The starting design is a 76-residue minibinder that lays its second and third helices, and the loop between them, against a bacterial four helix bundle protein.

Target: MRKHKTLHVWQRGHELALSVLRATDGSVPPRCWAVFDQLRRAAVSVEANIVEGYALGSRPQFRRHLRIALGSAAETECLIDLAQEAGYLGGEIAGPLRKSVDAALALLHGTLRSPGQSS

Starting binder: MSDENFDVNAVLNKAEELLAQGDPKGAFEYLKAFRKQLRKALFKNLFSKQALRILRVIGSVFGAFLEEEEEEEEAQ

Here is the predicted structure of the unmutated complex.
Amino acid sequence: MRKHKTLHVWQRGHELALSVLRATDGSVPPRCWAVFDQLRRAAVSVEANIVEGYALGSRPQFRRHLRIALGSAAETECLIDLAQEAGYLGGEIAGPLRKSVDAALALLHGTLRSPGQSS
Amino acid sequence: MSDENFDVNAVLNKAEELLAQGDPKGAFEYLKAFRKQLRKALFKNLFSKQALRILRVIGSVFGAFLEEEEEEEEAQ
Repeated sequence: MRKHKTLHVWQRGHELALSVLRATDGSVPPRCWAVFDQLRRAAVSVEANIVEGYALGSRPQFRRHLRIALGSAAETECLIDLAQEAGYLGGEIAGPLRKSVDAALALLHGTLRSPGQSS
Repeated sequence: MSDENFDVNAVLNKAEELLAQGDPKGAFEYLKAFRKQLRKALFKNLFSKQALRILRVIGSVFGAFLEEEEEEEEAQ
């Protein structure tokens, strides 16, 4: 079921990217801009690497890009925490974002541990 | 075969047309041919409505393509 896991990991990366873009949309106070820019780039990089890795057409390249996506998801998690601790994001915004990145991390880890060869 | 980084919206429009015609594989292959230009456009301004549209169109196409691929594998 390799394509089934690919669909799910991509869906979580896509949801994370959109959620971060929406949460940091609008007028951004200058003090938040650098952290929000890094947060947006990290979150979008999760999905971008999943899609690009798949488009390269080989399983070794796909898994290589999934490892990069995993690193970007971990960075996203750290930046969400930083933004909340700094007071740039309220808990009502940061909480759903953490749930989204936790789901992405879990699926990325699961996909990278499993070769998808079980029957 | 033209390099049309300037025409990001035209590329997205064509991919959506292919998807609406029920051809998610064709839409995916079309977007794949522009993957470097789309990535550059996406990361150029992540605070823009264009970035959001790029993600949504790629999502619609890639999601539909993967669902079709999964159904074919399960039928085997």

All structures and outcomes here are computed rather than measured, and real binding may differ.

On helix 2, F43 rests against target R41, V44, S45 and A48, while loop residues L46 and F47 meet target R40. Helix 3 sets F62 against target W10, V51 and Y54, then ends in an acidic stretch where E69 and E73 pair with target K3. Each candidate is made from the template, the best design so far.

## Candidate 1

F43P+L66A is a far poorer predicted binder. No reliable pose emerges, so new contacts cannot be read. Proline probably disturbs helix 2 as well as removing the ring, and alanine shortens a side chain that reached target T6, L7 and Y54.

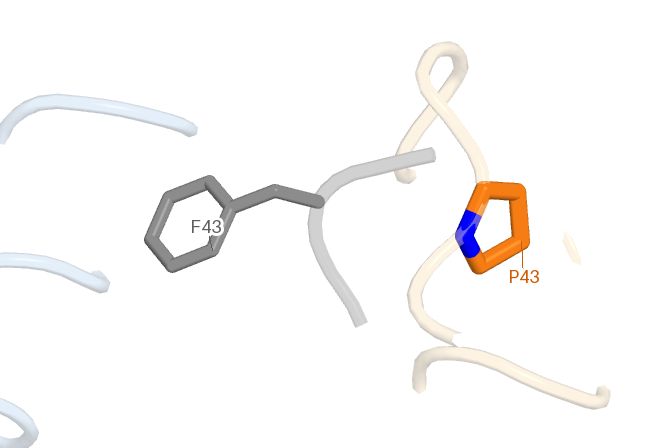
F43P, with the old binder overlaid on the new pose and no target residue near enough to draw; close-ups show old side chains gray, new ones orange and target residues blue. Here and below, any dashes link polar atoms that lie close in one sampled model; some don't hold up in repeat predictions, and the text doesn't count them.

## Candidate 2

L42P+E70F is predicted to be harmful. Position 42 loses target V44, and F70 lies against target H4 without the glutamate's hydrogen bond. Binder F43 and I58 also lose some packing, perhaps because proline distorts helix 2.

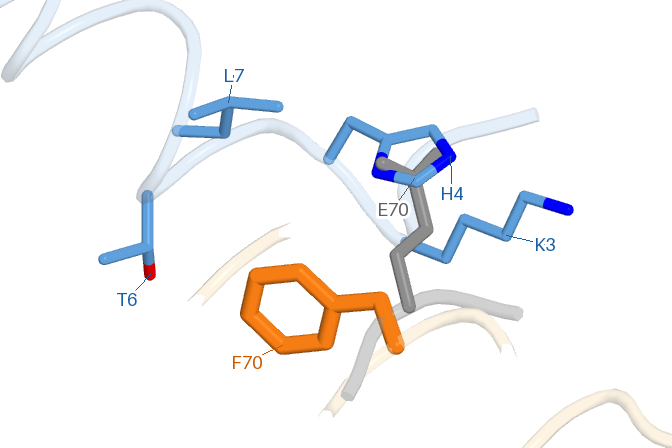
E70F beside target K3, H4, T6 and L7.

## Candidate 3

With L42E+F43Q, we expect a weaker binder. E42 still meets target V44, but Q43 only grazes target R41, giving up the ring's broad packing and a backbone hydrogen bond. This patch seems to prefer a large nonpolar group.

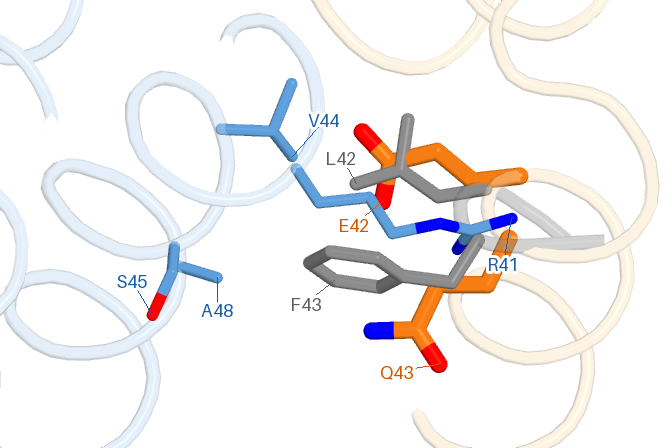
L42E+F43Q with target R41, V44, S45 and A48.

## Candidate 4

G63H+L66H makes a poorer predicted binder. H63, like the glycine, hardly reaches the target, and H66 keeps target L7 and Y54 but loses T6. Packing also thins at binder F28, L46 and F47, suggesting that the histidines shift the fit.

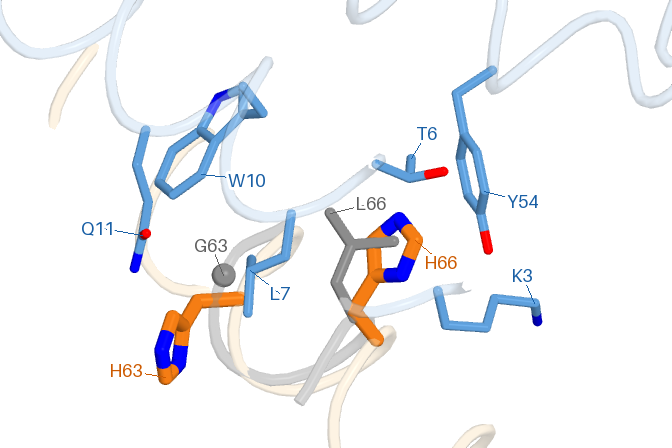
G63H+L66H near target T6, L7, W10, Q11 and Y54.

## Candidate 5

E67I+E70I is predicted to be helpful and becomes the template. I67 stays on target L7, while I70 trades a hydrogen bond to target H4 for packing across K3, H4 and L7. The target's leucine plausibly prefers hydrocarbon neighbours to carboxylates.

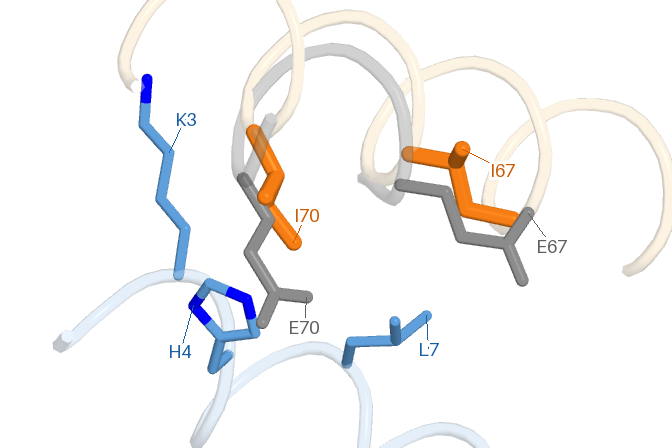
E67I+E70I against target K3, H4 and L7.

## Candidate 6

F47R+L66I gives a better predicted binder, and both swaps are carried forward. F47 lay against target V28, W33, F36, D37 and R40; arginine keeps only R40, despite their like charges, and hydrogen-bonds to the backbone of target G26. I66 retains target L7 and Y54 but loses T6. The new bond may help, though the contacts do not readily explain the gain.

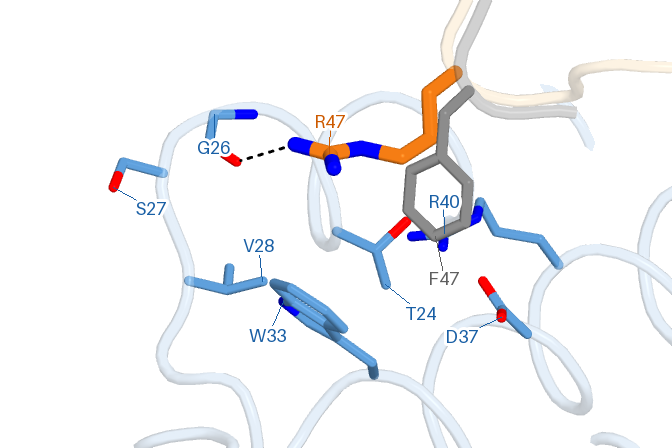
F47R among target G26, V28, W33, D37 and R40.

## Candidate 7

Q50L+L52I+R56E is expected to be a stronger binder and takes over as the template. R56 only brushed target H14, whereas E56 lies on target L18 and forms a salt bridge with R22, so the reversed charge appears to suit the site. I52 picks up target L21, and position 50 still has no lasting contact. Elsewhere, binder R47 and K49 gain salt bridges to target D37 and D25, and binder K32 hydrogen-bonds to the backbone of target A55.

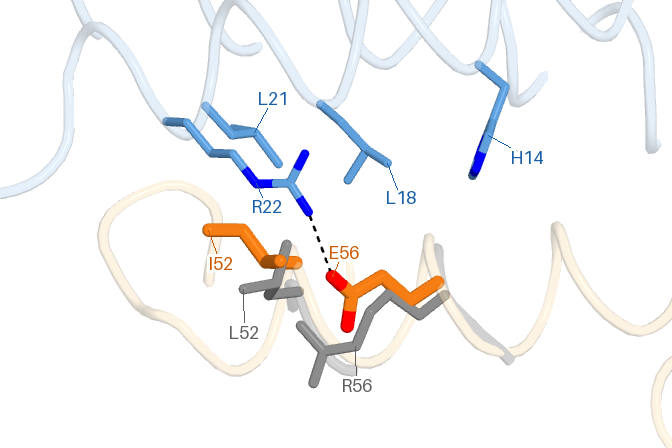
L52I and R56E with target H14, L18, L21 and R22.

## Candidate 8

R47P+E69A+E73R is predicted to be very harmful. Each swap removes a salt bridge: position 47's to target D37, and those of 69 and 73 to target K3. P47 and A69 still touch the target, but apparently cannot replace the charge pairing.

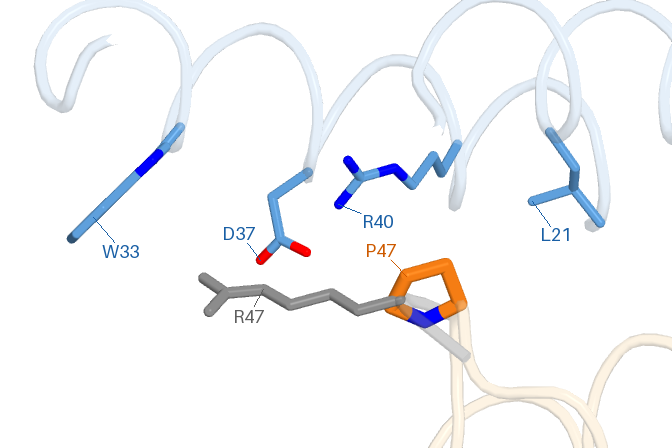
R47P near target L21, W33, D37 and R40.

## Candidate 9

From L46F+E73K comes a much poorer predicted binder. F46 exchanges the nonpolar target V44 for D37, a less natural partner for a ring. K73 loses the salt bridge to target K3, which presumably now repels it. Either could be responsible.

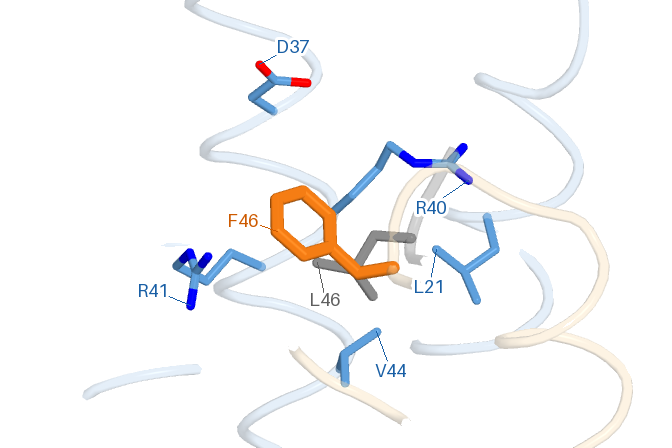
L46F beside target D37, R40, R41 and V44.

## Candidate 10

F62L+E74Y is expected to be a weaker binder. L62 keeps the ring's partners, and Y74 gains a hydrogen bond to target H4. However, binder E73 lets go of target K3; that loss, or leucine's smaller surface, may outweigh the gain.

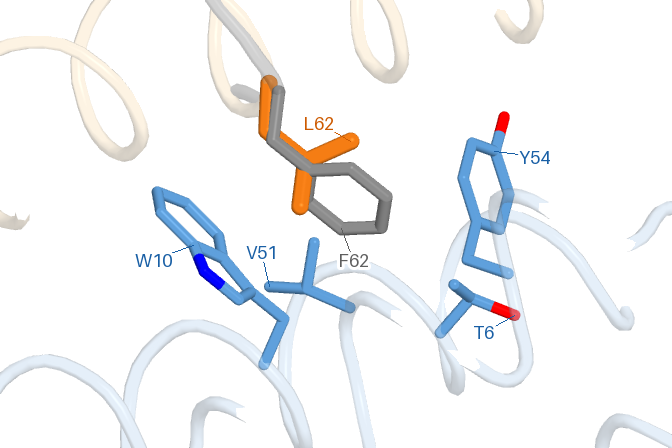
F62L with target T6, W10, V51 and Y54.

## Candidate 11

F34N+E74A is predicted to be harmless, with no clear benefit, so the template stays. Position 34 has no lasting target contact either way, and E74 only skimmed target H4, leaving little to lose.

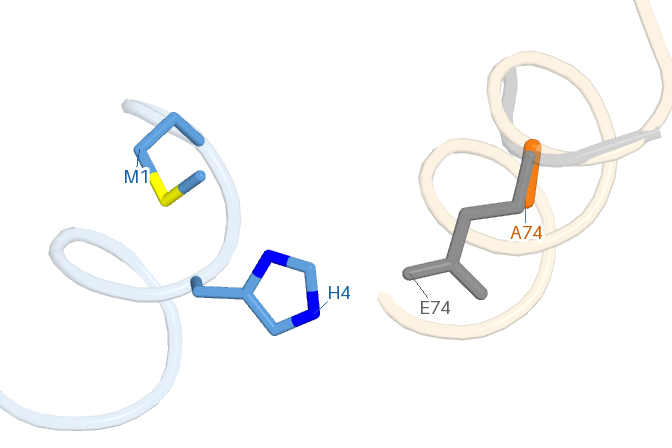
E74A near target M1 and H4.

## Candidate 12

With K32R+L55Q, a much weaker binder is expected. R32 preserves the lysine's contacts with target A55, which points suspicion at position 55. Glutamine leaves target A17 and L18 for L21 and a hydrogen bond to E47, probably poor compensation for putting an amide in a nonpolar patch.

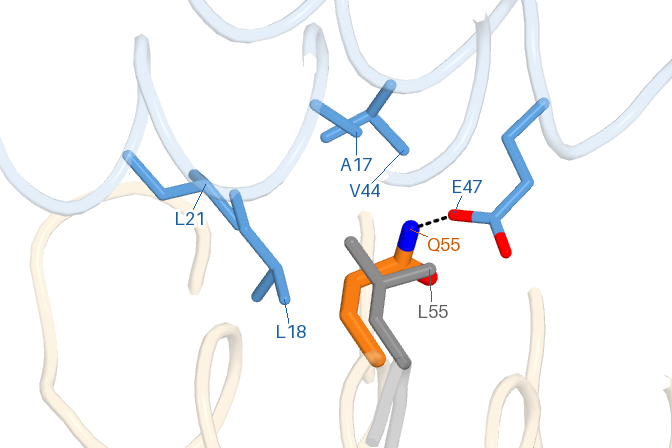
L55Q among target A17, L18, L21, V44 and E47.

## Candidate 13

L42M+F62V+E74R is a far poorer predicted binder. M42 holds on to target V44, but V62 keeps only target W10, seemingly too short to reach V51 and Y54. R74 hydrogen-bonds to target H4, while binder E73 loses its salt bridge to target K3.

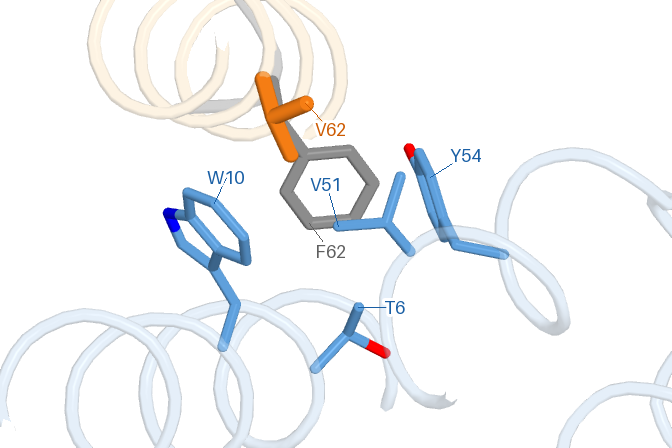
F62V with target T6, W10, V51 and Y54.

## Candidate 14

R47F+I66L+I70E, which restores three starting residues, is predicted to be very harmful. F47 gains packing but forfeits the salt bridge to target D37, and L66 regains target T6. Binder positions 69, 70 and 73 all stop packing against target K3, so the cost may come from both loop and tail.

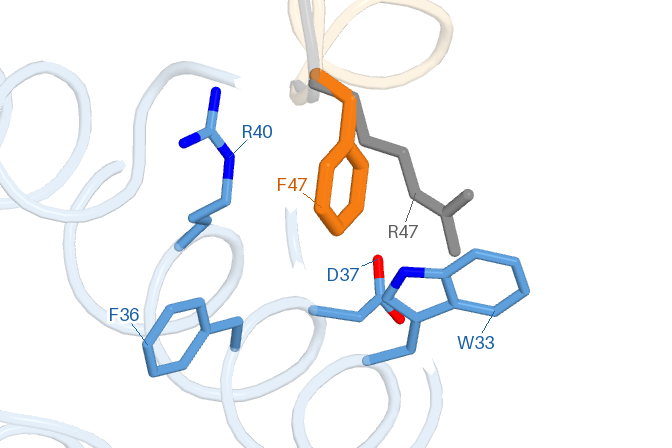
R47F beside target W33, F36, D37 and R40.

## Candidate 15

L46W+G59I+I70V is expected to be a far weaker binder. It cannot be placed on the target with confidence. Crowding is a possible cause: tryptophan enlarges a leucine already against target R40, R41 and V44, and isoleucine adds bulk where glycine sat near target W10, H14 and E47.

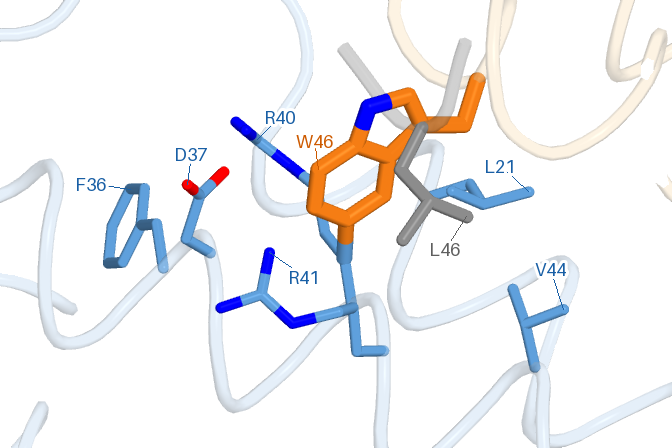
L46W with target L21, F36, D37, R40, R41 and V44.

## Candidate 16

F62L+I70R yields a much poorer predicted binder. This time L62 keeps only target W10, and binder I66 also loses target Y54. R70 gives up the packing on target K3 and H4, perhaps because its positive charge sits badly beside that lysine.

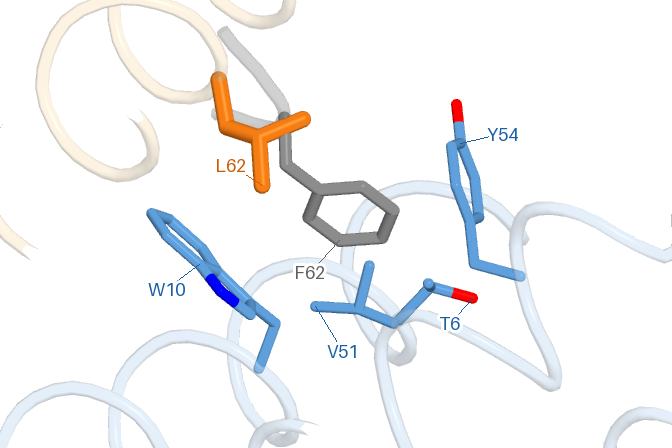
F62L near target T6, W10, V51 and Y54.

## Candidate 17

The pair R47F+I58F is predicted to be strongly harmful. F58 meets target V51 just as isoleucine did, while F47 again trades the salt bridge to target D37 for wider packing. That fits a preference for arginine at 47, although the extra bulk at 58 could also matter.

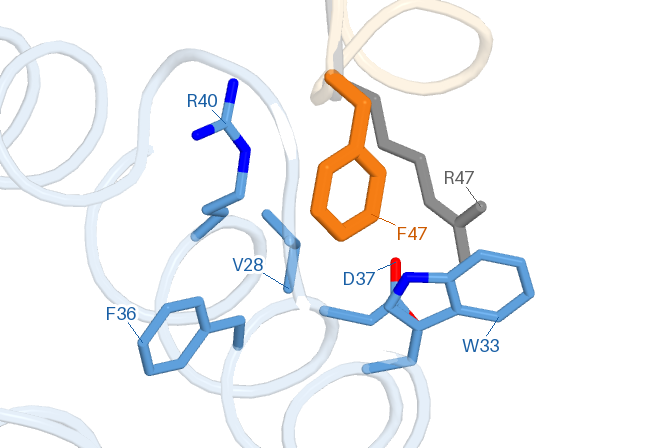
R47F among target V28, W33, F36, D37 and R40.

## Candidate 18

For E56Y+E69M, the expectation is a much weaker binder. Y56 loses target L18 and the salt bridge to R22. M69 still touches target K3 but can neither pair with its charge nor keep the hydrogen bond to target Y54. The missing carboxylates are the likely cause.

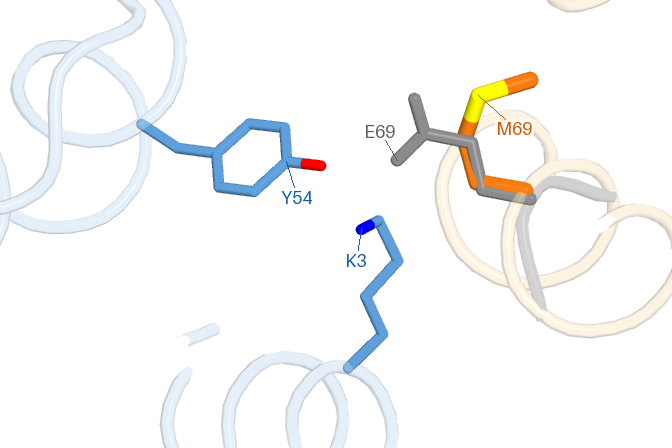
E69M with target K3 and Y54.

## What the target wants

The best design is candidate 7, which carries F47R+Q50L+L52I+R56E+L66I+E67I+E70I. It is a far better predicted binder than the start, with a confidently modelled interface.

Final binder: MSDENFDVNAVLNKAEELLAQGDPKGAFEYLKAFRKQLRKALFKNLRSKLAIRILEVIGSVFGAFIIEEIEEEEAQ

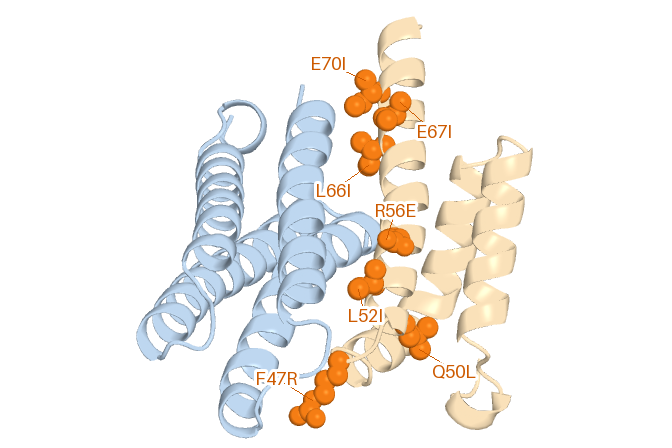
The final complex, with the target pale blue, the binder pale orange and side chains that differ from the start as orange spheres.

The predictions favor a nonpolar centre ringed by matched charges, though swaps always came in groups, so each position's role is an inference. The centre wants phenylalanine at binder 43, over target V44 and A48, and at binder 62, against target W10, V51 and Y54. Aliphatic side chains fill in around them: binder L42 and L46 on target V44, binder I52 and L55 along target A17, L18 and L21, and binder I58 on target V51. Isoleucines at binder 66 and 70 extend the packing to target L7, K3 and H4.

At the rim, the predictions favor glutamate at binder 56 for target R22, glutamates at binder 69 and 73 for target K3, and arginine at binder 47 for target D37. Binder R39 and K49 add salt bridges to target E52 and D25.

They disfavor removing or reversing the charges at binder 47, 56, 69 and 73, proline in helix 2, polar residues at 43 or 55, smaller side chains at 62 and larger ones at 46. Extra contacts alone are a poor guide, since several candidates gain packing or a hydrogen bond and are still poorer predicted binders.